Substitutions in a nanobody designed against GrpB

The target is a GrpB protein from Bacillales, possibly a single domain of it. The site comprises one face of a helix, the loop after it and an adjoining strand, with a second helix nearby.

Target sequence: MNILRKGEVCSYNEKWALLFTEEAEKLNLILRNEIVCIYHIGSTSFPGLKAKPIIDIMAVVKVINIVDKYNIKMQEIGYEPKGENGIFGRRYFQKGGDHRTHHVHINQIGSYEIKRHLAFRDYLRL

Starting nanobody (VHH), 120 residues: QVQLQESGGGLVQPGGSLRLSCAASGSISSLYSMGWYRQDPGKGRELVALIYRDGRLNYAGSVKGRFTISRDNAKNTVYLEMSSLKPEDTAVYYCNAVLIIDGIILVNFWGQGTQVTVSS

Predicted complex (target, then binder):
């Protein structure tokens, strides 16, 4: 088995925007009390761009520490809570186990991580 | 960029009825859902009812059969008909609107809230 084949890129799938919308609604129902907005980020958010078929989502919340109260509800829809997972003040969730389908990045309003993700996304859309 | 105007709250006896309304205005072409949340003192907001642009409905279990959400598309207004009201329905009721923009951004908007009090 060739380890260099991991993370294979696919042609853009028109369903990725719909998959984002469906998942964002589930997250909004769980966390709506805290959610300000939810963004489709990462390579699958760019129409026509080849990408790994993983839906990356950024949710912006009022108070990051309150998100931990919802870990059980997140698990009930298939997410593994990963805590900060290397980025201070973030909450990170992954869905799909070895066959990842979604990553969720939750950041508190005002976080630099929000500006970083959006600046990169906006740059690539130009 | 979305304004929500709520009305219809008040004081009612147990078993009574109220109708809440919420009119949406502003940049509403991306409107995905509208509905109601409620909040007890010291708690977070909890779902009451939602109506989606495609007509799907979502009710909290505690209000099914007693509350009905509906929409007047011409006025961009949603209504919550509340019947068989119980003291535990006492809360501030917040109108909520959700926009999804270009399939890439979900944004919540909230009204200022209206008090519903069910008391004998």
């Amino acid at each position: 088995m060739n380890i260099l084949r991991k993370g294979e890129v696919c042609s853009y799938n028109e369903k990725w925007a719909l998959l984002f919308t469906e998942e964002a609604e589930k997250l909004n129902l769980i966390l709506r009390n805290e959610i300000v907005c939810i963004y489709h980020i990462g390579s699958t958010s760019f129409p026509g761009l080849k990408a790994k078929p993983i839906i990356d989502i950024m949710a912006v919340v009022k108070v990051i520490n309150i998100v931990d109260k919802y870990n059980i509800k997140m698990q009930e829809i298939g997410y593994e809570p990963k805590g900060e997972n290397g980025i201070f003040g973030r909450r990170y969730f992954q869905k799909g186990g070895d066959h990842r389908t979604h990553h969720v990045h939750i950041n508190q309003i005002g976080s630099y991580e929000i500006k970083r993700h959006l600046a990169f996304r906006d740059y690539l859309r130009l | 960029q979305v304004q929500l105007q709520e009305s219809g709250g008040g004081l009612v006896q147990p078993g009574g009825s109220l109708r809440l309304s919420c009119a949406a205005s502003g940049s509403i072409s991306s409107l995905y859902s509208m509905g109601w949340y409620r909040q007890d003192p010291g708690k977070g907001r909890e779902l009451v009812a939602l109506i989606y642009r495609d007509g799907r409905l979502n009710y909290a279990g505690s209000v099914k059969g007693r509350f009905t959400i509906s929409r007047d598309n011409a006025k961009n207004t949603v209504y919550l008909e509340m019947s068989s009201l119980k003291p535990e329905d006492t809360a501030v009721y917040y109108c909520n609107a959700v926009l999804i923009i270009d399939g890439i951004i979900l944004v919540n908007f909230w009204g200022q809230g209206t008090q519903v009090t069910v008391s004998s």

Residues are numbered sequentially along each chain, not by an antibody scheme. All structures and effects on binding described here are computed, not measured.

At the start, the binder's CDR3 loop runs along the target strand, making backbone hydrogen bonds to Val36, Ile38 and His40. Binder Tyr32 (CDR1) and Tyr52 (CDR2) meet the target helix around Glu25, while framework residues face target Arg32 and Asn33. Each trial alters the parent sequence, meaning the best design so far, and is compared with it.

The first trial puts lysine in place of Val107 in CDR3, and computed binding goes up. Valine only grazes target Val36 and Cys37, and lysine only grazes Cys37. Elsewhere, binder Ile104 gains contact with target Arg125, while binder Tyr37 and Trp110 lose interactions with target Arg32. These shifts do not clearly explain the gain. Lys107 joins the parent sequence.

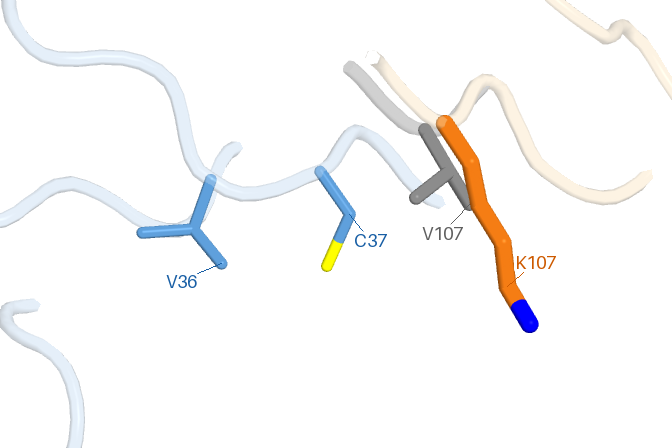
Lysine in place of Val107 near target Val36 and Cys37, with the old side chain gray, the new one orange and target residues blue. Only one of the repeated predictions is pictured each time, with dashes for its possible hydrogen bonds; a bond that most other predictions lack is treated as absent in the text.

With isoleucine in place of both Tyr52 and Asn108 (CDR3), predicted binding is greatly reduced. In the parent, Tyr52 rests against target Glu25 and hydrogen-bonds to it, while Asn108 hydrogen-bonds to target Asn28. An isoleucine side chain can form neither bond. The variant cannot be placed reliably on the target, and either substitution could be responsible.

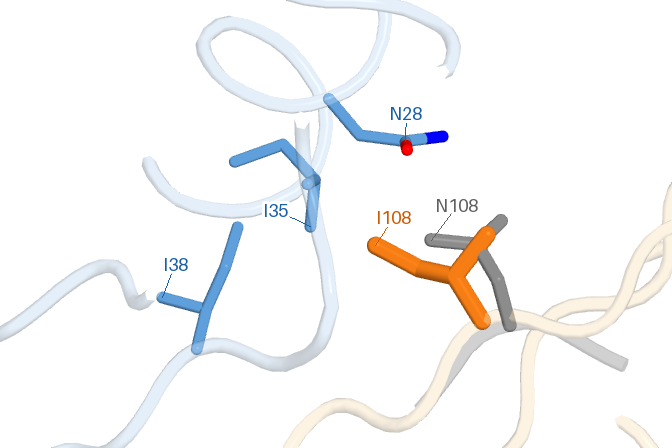
Isoleucine in place of Asn108, with target Asn28, Ile35 and Ile38.

Glycine in place of Leu50 in CDR2, together with leucine in place of Asn108, underperforms badly in silico. Again no dependable complex emerges. Leu50 only brushes target Leu29, though removing its side chain might loosen the binder's own structure. Leucine is about the size of asparagine but lacks the amide that bonds to target Asn28. The parent stands.

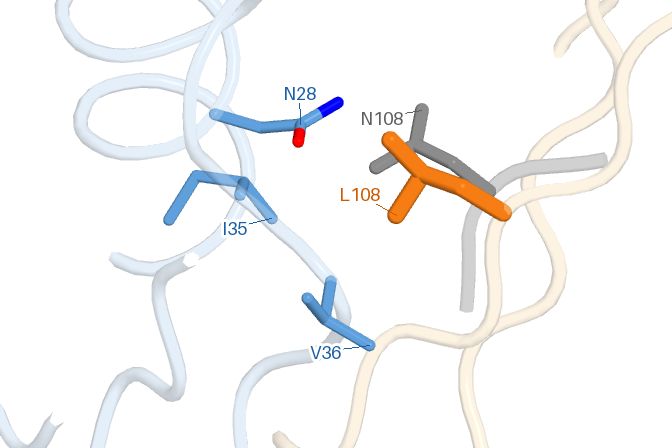
Leucine in place of Asn108, overlaid on the parent's pose, with target Asn28, Ile35 and Val36.

Next come leucine in place of Ile105 and methionine in place of Leu106, both in CDR3, and predicted binding is greatly improved. Leu105 keeps the contact with target Tyr39 and adds Cys37. Met106 retains target Ala24, Asn28 and Ile38, including the backbone bond to Ile38, and also reaches Glu25. Its long, flexible side chain may fit better between helix and strand, although the trial cannot divide the credit. Both are carried forward.

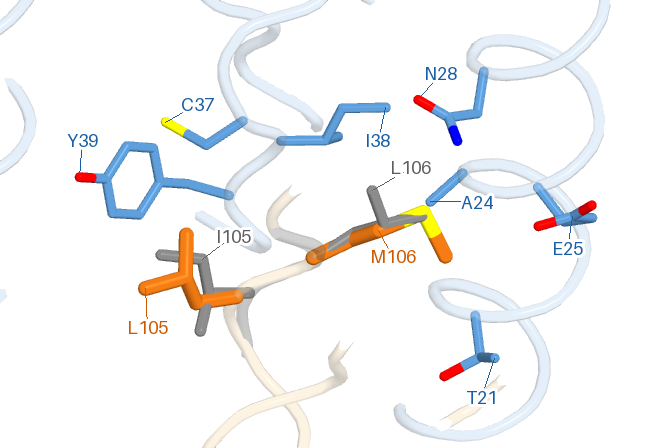
Leucine in place of Ile105 and methionine in place of Leu106, with target Ala24, Glu25, Asn28, Cys37, Ile38 and Tyr39.

Aspartate in place of Tyr52, combined with isoleucine in place of Leu105, has a strongly negative predicted effect. The model finds no convincing arrangement for the pair of proteins. Isoleucine at 105 was accommodated earlier, so suspicion falls on aspartate, which gives up the tyrosine's ring and hydrogen bond and brings negative charge toward target Glu25.

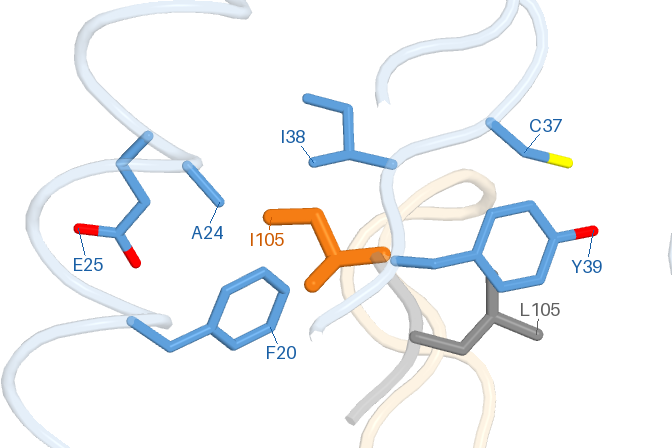
Isoleucine in place of Leu105, with target Cys37, Ile38 and Tyr39.

When serine goes in place of Ile104 in CDR3 and leucine in place of Met106, computed binding goes down. Both positions keep their backbone bonds, but Ser104 lacks isoleucine's side-chain contacts with target His40 and Arg125, and Leu106 falls short of target Glu25. Binder Arg45 and Trp110 also lose contact with target Asn33. Backbone pairing evidently benefits from close side-chain fit around it. Neither substitution is kept.

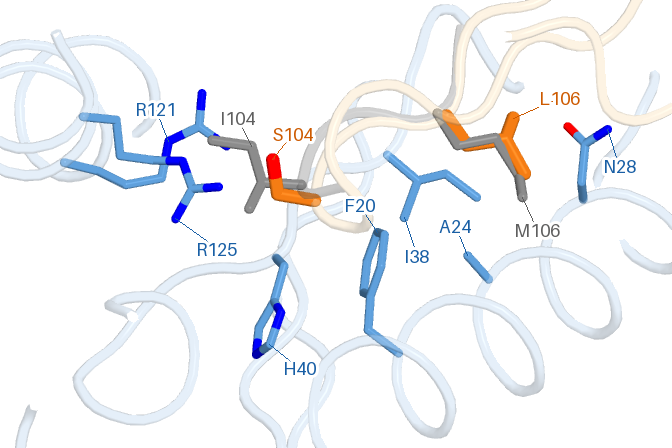
Serine in place of Ile104 and leucine in place of Met106, with target Ala24, Asn28, Ile38, His40 and Arg125.

Leucine in place of Tyr32 underperforms the parent in silico. It still lies against target Thr21 and Glu25, and binder Ile100 gains contact with target Phe20. However, binder Tyr52 loses its hydrogen bond to Glu25, and Trp110 leaves target Asn33. The ring at 32 may help position its neighbors, so touching the same residues need not mean doing the same job.

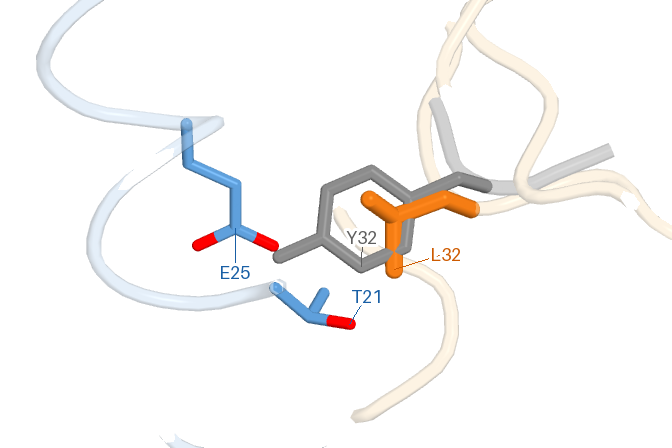
Leucine in place of Tyr32, with target Thr21 and Glu25.

The next trial has glutamate in place of Tyr32 and serine in place of Gly103 in CDR3. Computed binding goes down sharply. Glu32 trades the ring's contacts for a negative charge close to target Glu25, and binder Tyr52 again loses its hydrogen bond there. Ser103, like glycine, only skims target Ala17 and Phe20, now with His40 as well. Charge repulsion is the likelier cause, though it is not isolated.

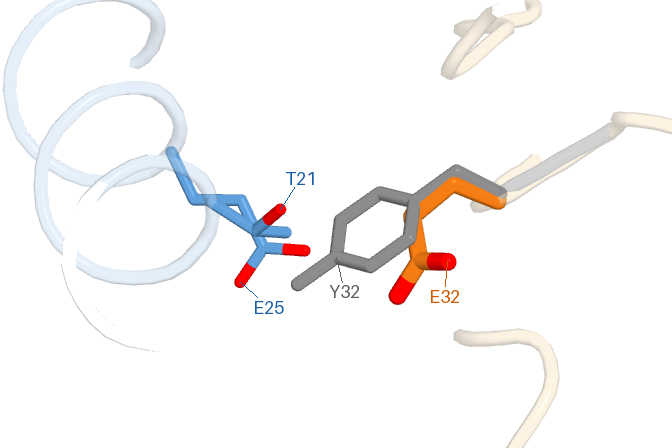
Glutamate in place of Tyr32, with target Thr21 and Glu25.

For tyrosine in place of Asn108, the predicted effect is strongly negative. The ring presses against target Asn28, Ile35 and Ile38, but the hydrogen bond to Asn28 is gone. Binder Met106 picks up target Phe20, yet it and Tyr32 lose their close fit to target Glu25, and binder Arg45 loses a backbone bond to target Arg32. The extra bulk seems to shift the wider interface.

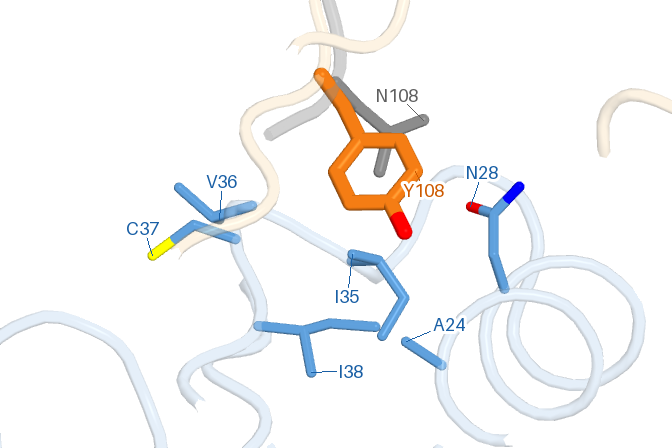
Tyrosine in place of Asn108, with target Asn28, Ile35 and Ile38.

Tyrosine in place of Ser33 in CDR1, with threonine in place of Ile104, outperforms the parent in silico. Serine has no lasting contact with the target, whereas the longer tyrosine hydrogen-bonds to target Asn28. Thr104, branched like isoleucine, keeps both the backbone bond and the side-chain contact with target His40, though it loses Arg125. Binder Asn108 also gains a bond to the backbone of target Ile35. The added bonds plausibly explain the gain, and both substitutions enter the parent sequence.

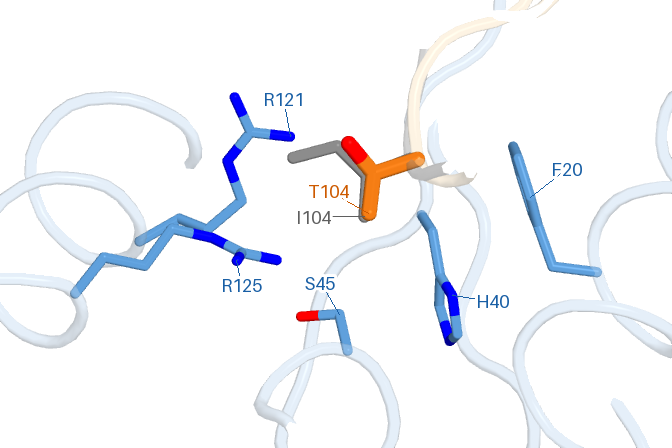
Threonine in place of Ile104, with target His40, Arg121 and Arg125.

With isoleucine in place of Leu105 alone, predicted binding is essentially unchanged. Isoleucine keeps target Tyr39 and exchanges Cys37 for Arg121. Binder Thr104 gains a hydrogen bond to Arg121, while Asn108 loses its bond to target Ile35. Leucine stays, but the tie hints that Met106 supplied much of the earlier gain when 105 and 106 changed together.

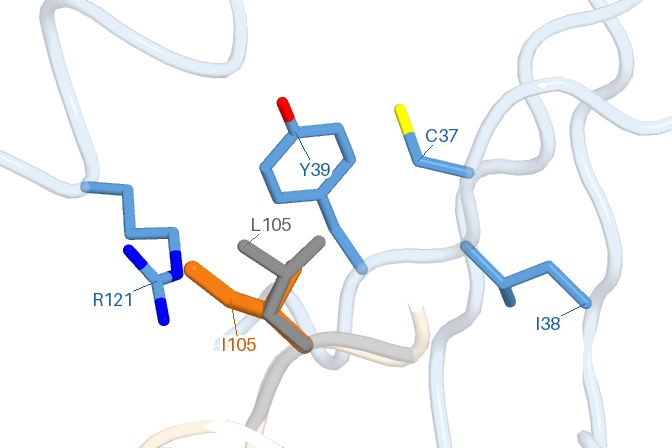
Isoleucine in place of Leu105, with target Cys37, Tyr39 and Arg121.

Histidine in place of Arg56 in CDR2 and valine in place of Leu105 together have a roughly neutral predicted effect. Arg56 has only a marginal contact with target Glu25, and histidine has no consistent one. Valine loses target Cys37 but still covers Tyr39, while binder Thr104 trades side-chain contact with target His40 for a hydrogen bond to Arg121. The parent is retained.

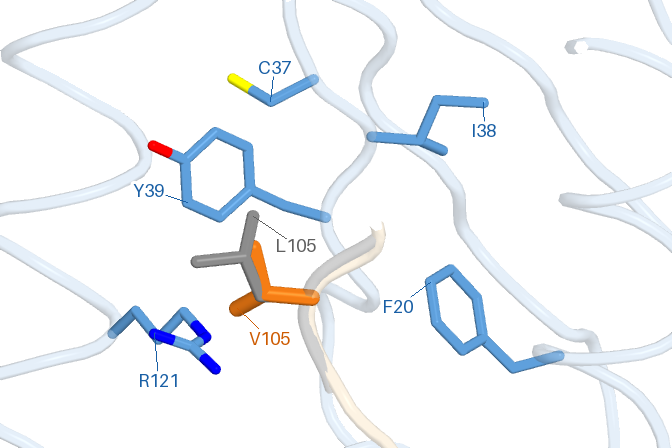
Valine in place of Leu105, with target Cys37, Tyr39 and Arg121.

Glycine in place of Leu105 leaves predicted binding much reduced. Without a side chain, the position no longer fits against target Cys37 and Tyr39. Binder Ile100, Thr104 and Met106 also lose contacts with target Thr21, His40 and Ile38, respectively. A new salt bridge from binder Glu46 to target Arg32, and Ile101 meeting target Tyr39, do not compensate. Glycine probably both leaves a gap and makes the paired strand too flexible.

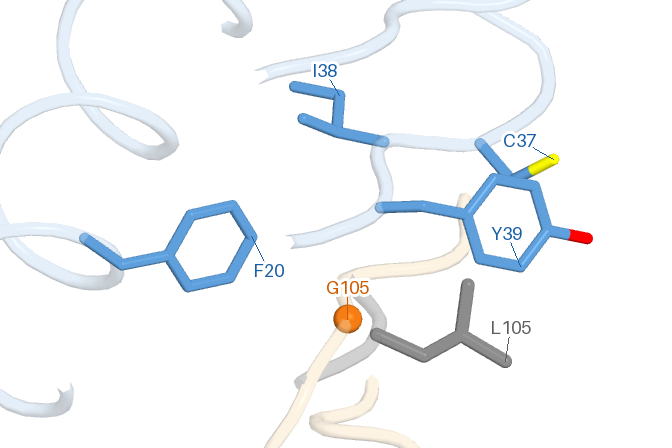
Glycine in place of Leu105, with target Cys37, Ile38 and Tyr39.

Glutamine in place of Tyr33, alongside isoleucine in place of Leu50, sends computed binding far down. Although glutamine can form hydrogen bonds, it misses target Asn28 and merely brushes Glu25. Binder Asn108 also loses its bond to target Ile35. Position 50 stays in slight contact with target Leu29, so losing the tyrosine is the more likely explanation.

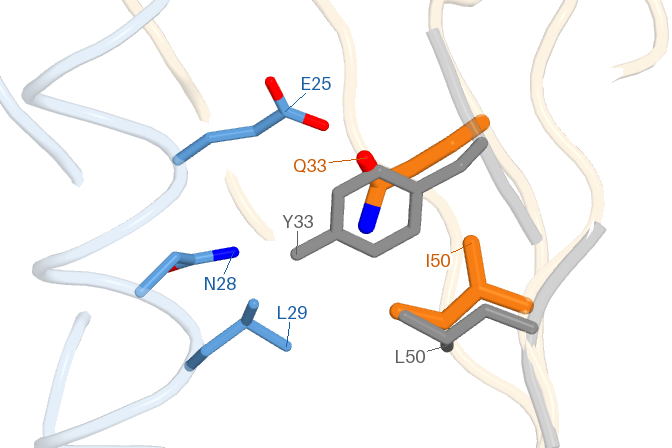
Glutamine in place of Tyr33 and isoleucine in place of Leu50, with target Glu25, Asn28 and Leu29.

A variant with glutamate in place of Tyr52 and aspartate in place of Gly103 underperforms by a wide margin in silico. Glu52 holds no stable contact, forfeiting the tyrosine's fit and hydrogen bond to target Glu25, which would be expected to repel it. Asp103 only grazes target Ala17, Phe20, Thr21 and His40. The visible loss is at 52, though aspartate may contribute.

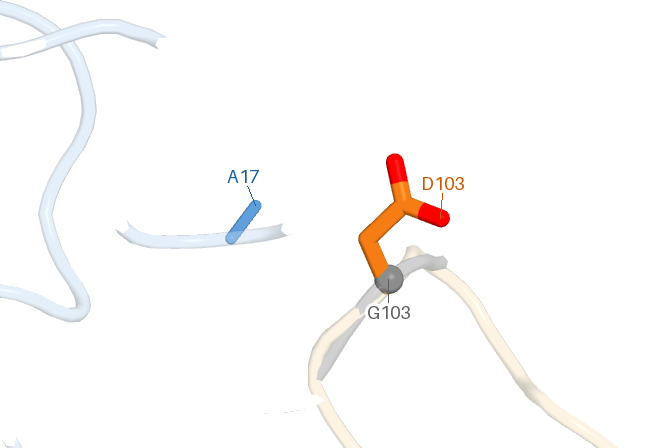
Aspartate in place of Gly103, with target Ala17.

With phenylalanine in place of Asn108, predicted binding is sharply reduced. The ring contacts target Asn28, Ile35 and Ile38, but the position loses its hydrogen bonds to Asn28 and to the backbones of Ile35 and Val36. Binder Tyr32 lets go of target Glu25, and Tyr33 loses its bond to Asn28. New contacts from binder Tyr37 and Met106 do not offset this. As with tyrosine, a large ring appears to disrupt a tight polar network.

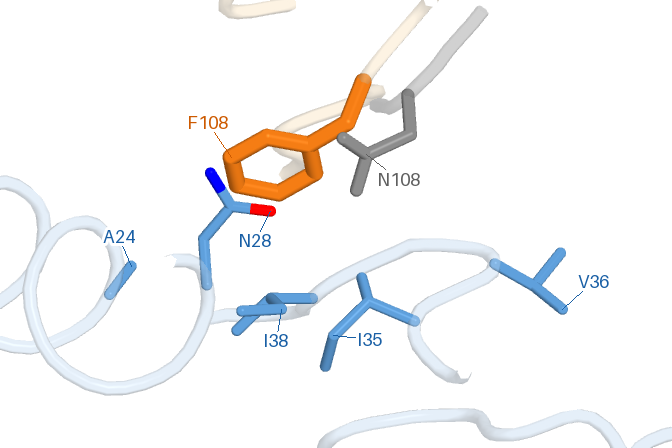
Phenylalanine in place of Asn108, with target Asn28, Ile35, Val36 and Ile38.

The best design is therefore the current parent sequence, carrying Tyr33, Thr104, Leu105, Met106 and Lys107. Its interface is confidently modelled, and its predicted binding is greatly improved over the start.

Final sequence: QVQLQESGGGLVQPGGSLRLSCAASGSISSLYYMGWYRQDPGKGRELVALIYRDGRLNYAGSVKGRFTISRDNAKNTVYLEMSSLKPEDTAVYYCNAVLIIDGTLMKNFWGQGTQVTVSS

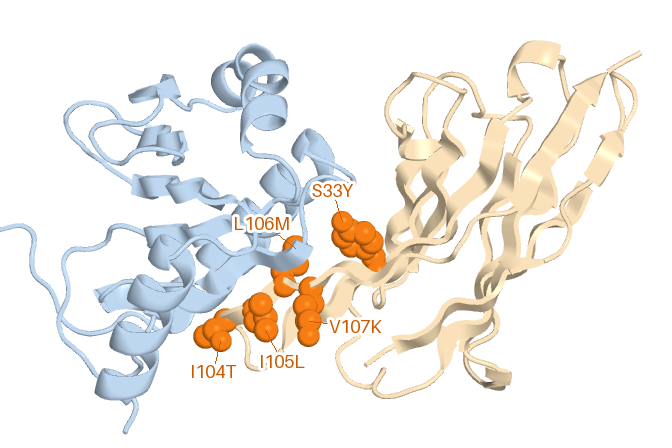
The final complex, with the target pale blue, the binder pale orange and the side chains that differ from the start as orange spheres.

Against this target, the predictions favor a CDR3 that pairs with the backbone of target Val36, Ile38 and His40 and supports that pairing with fitted side chains. At binder position 104, threonine or isoleucine serves against target His40. Position 105 needs an aliphatic side chain over target Tyr39, with leucine, isoleucine and valine all workable. Methionine is favored at 106, between helix and strand, and lysine over valine at 107, for unclear reasons.

Along the helix, the predictions favor binder tyrosines at 32 and 52 around target Glu25, and Tyr33 with Asn108 hydrogen-bonding to target Asn28. Framework Tyr37, Arg45 and Trp110 complete the interface at target Arg32 and Asn33, though none was varied. The choices to avoid are acidic side chains facing Glu25, glycine at 105, and aliphatic or aromatic replacements for Asn108, whose small amide appears to matter more than added contact surface.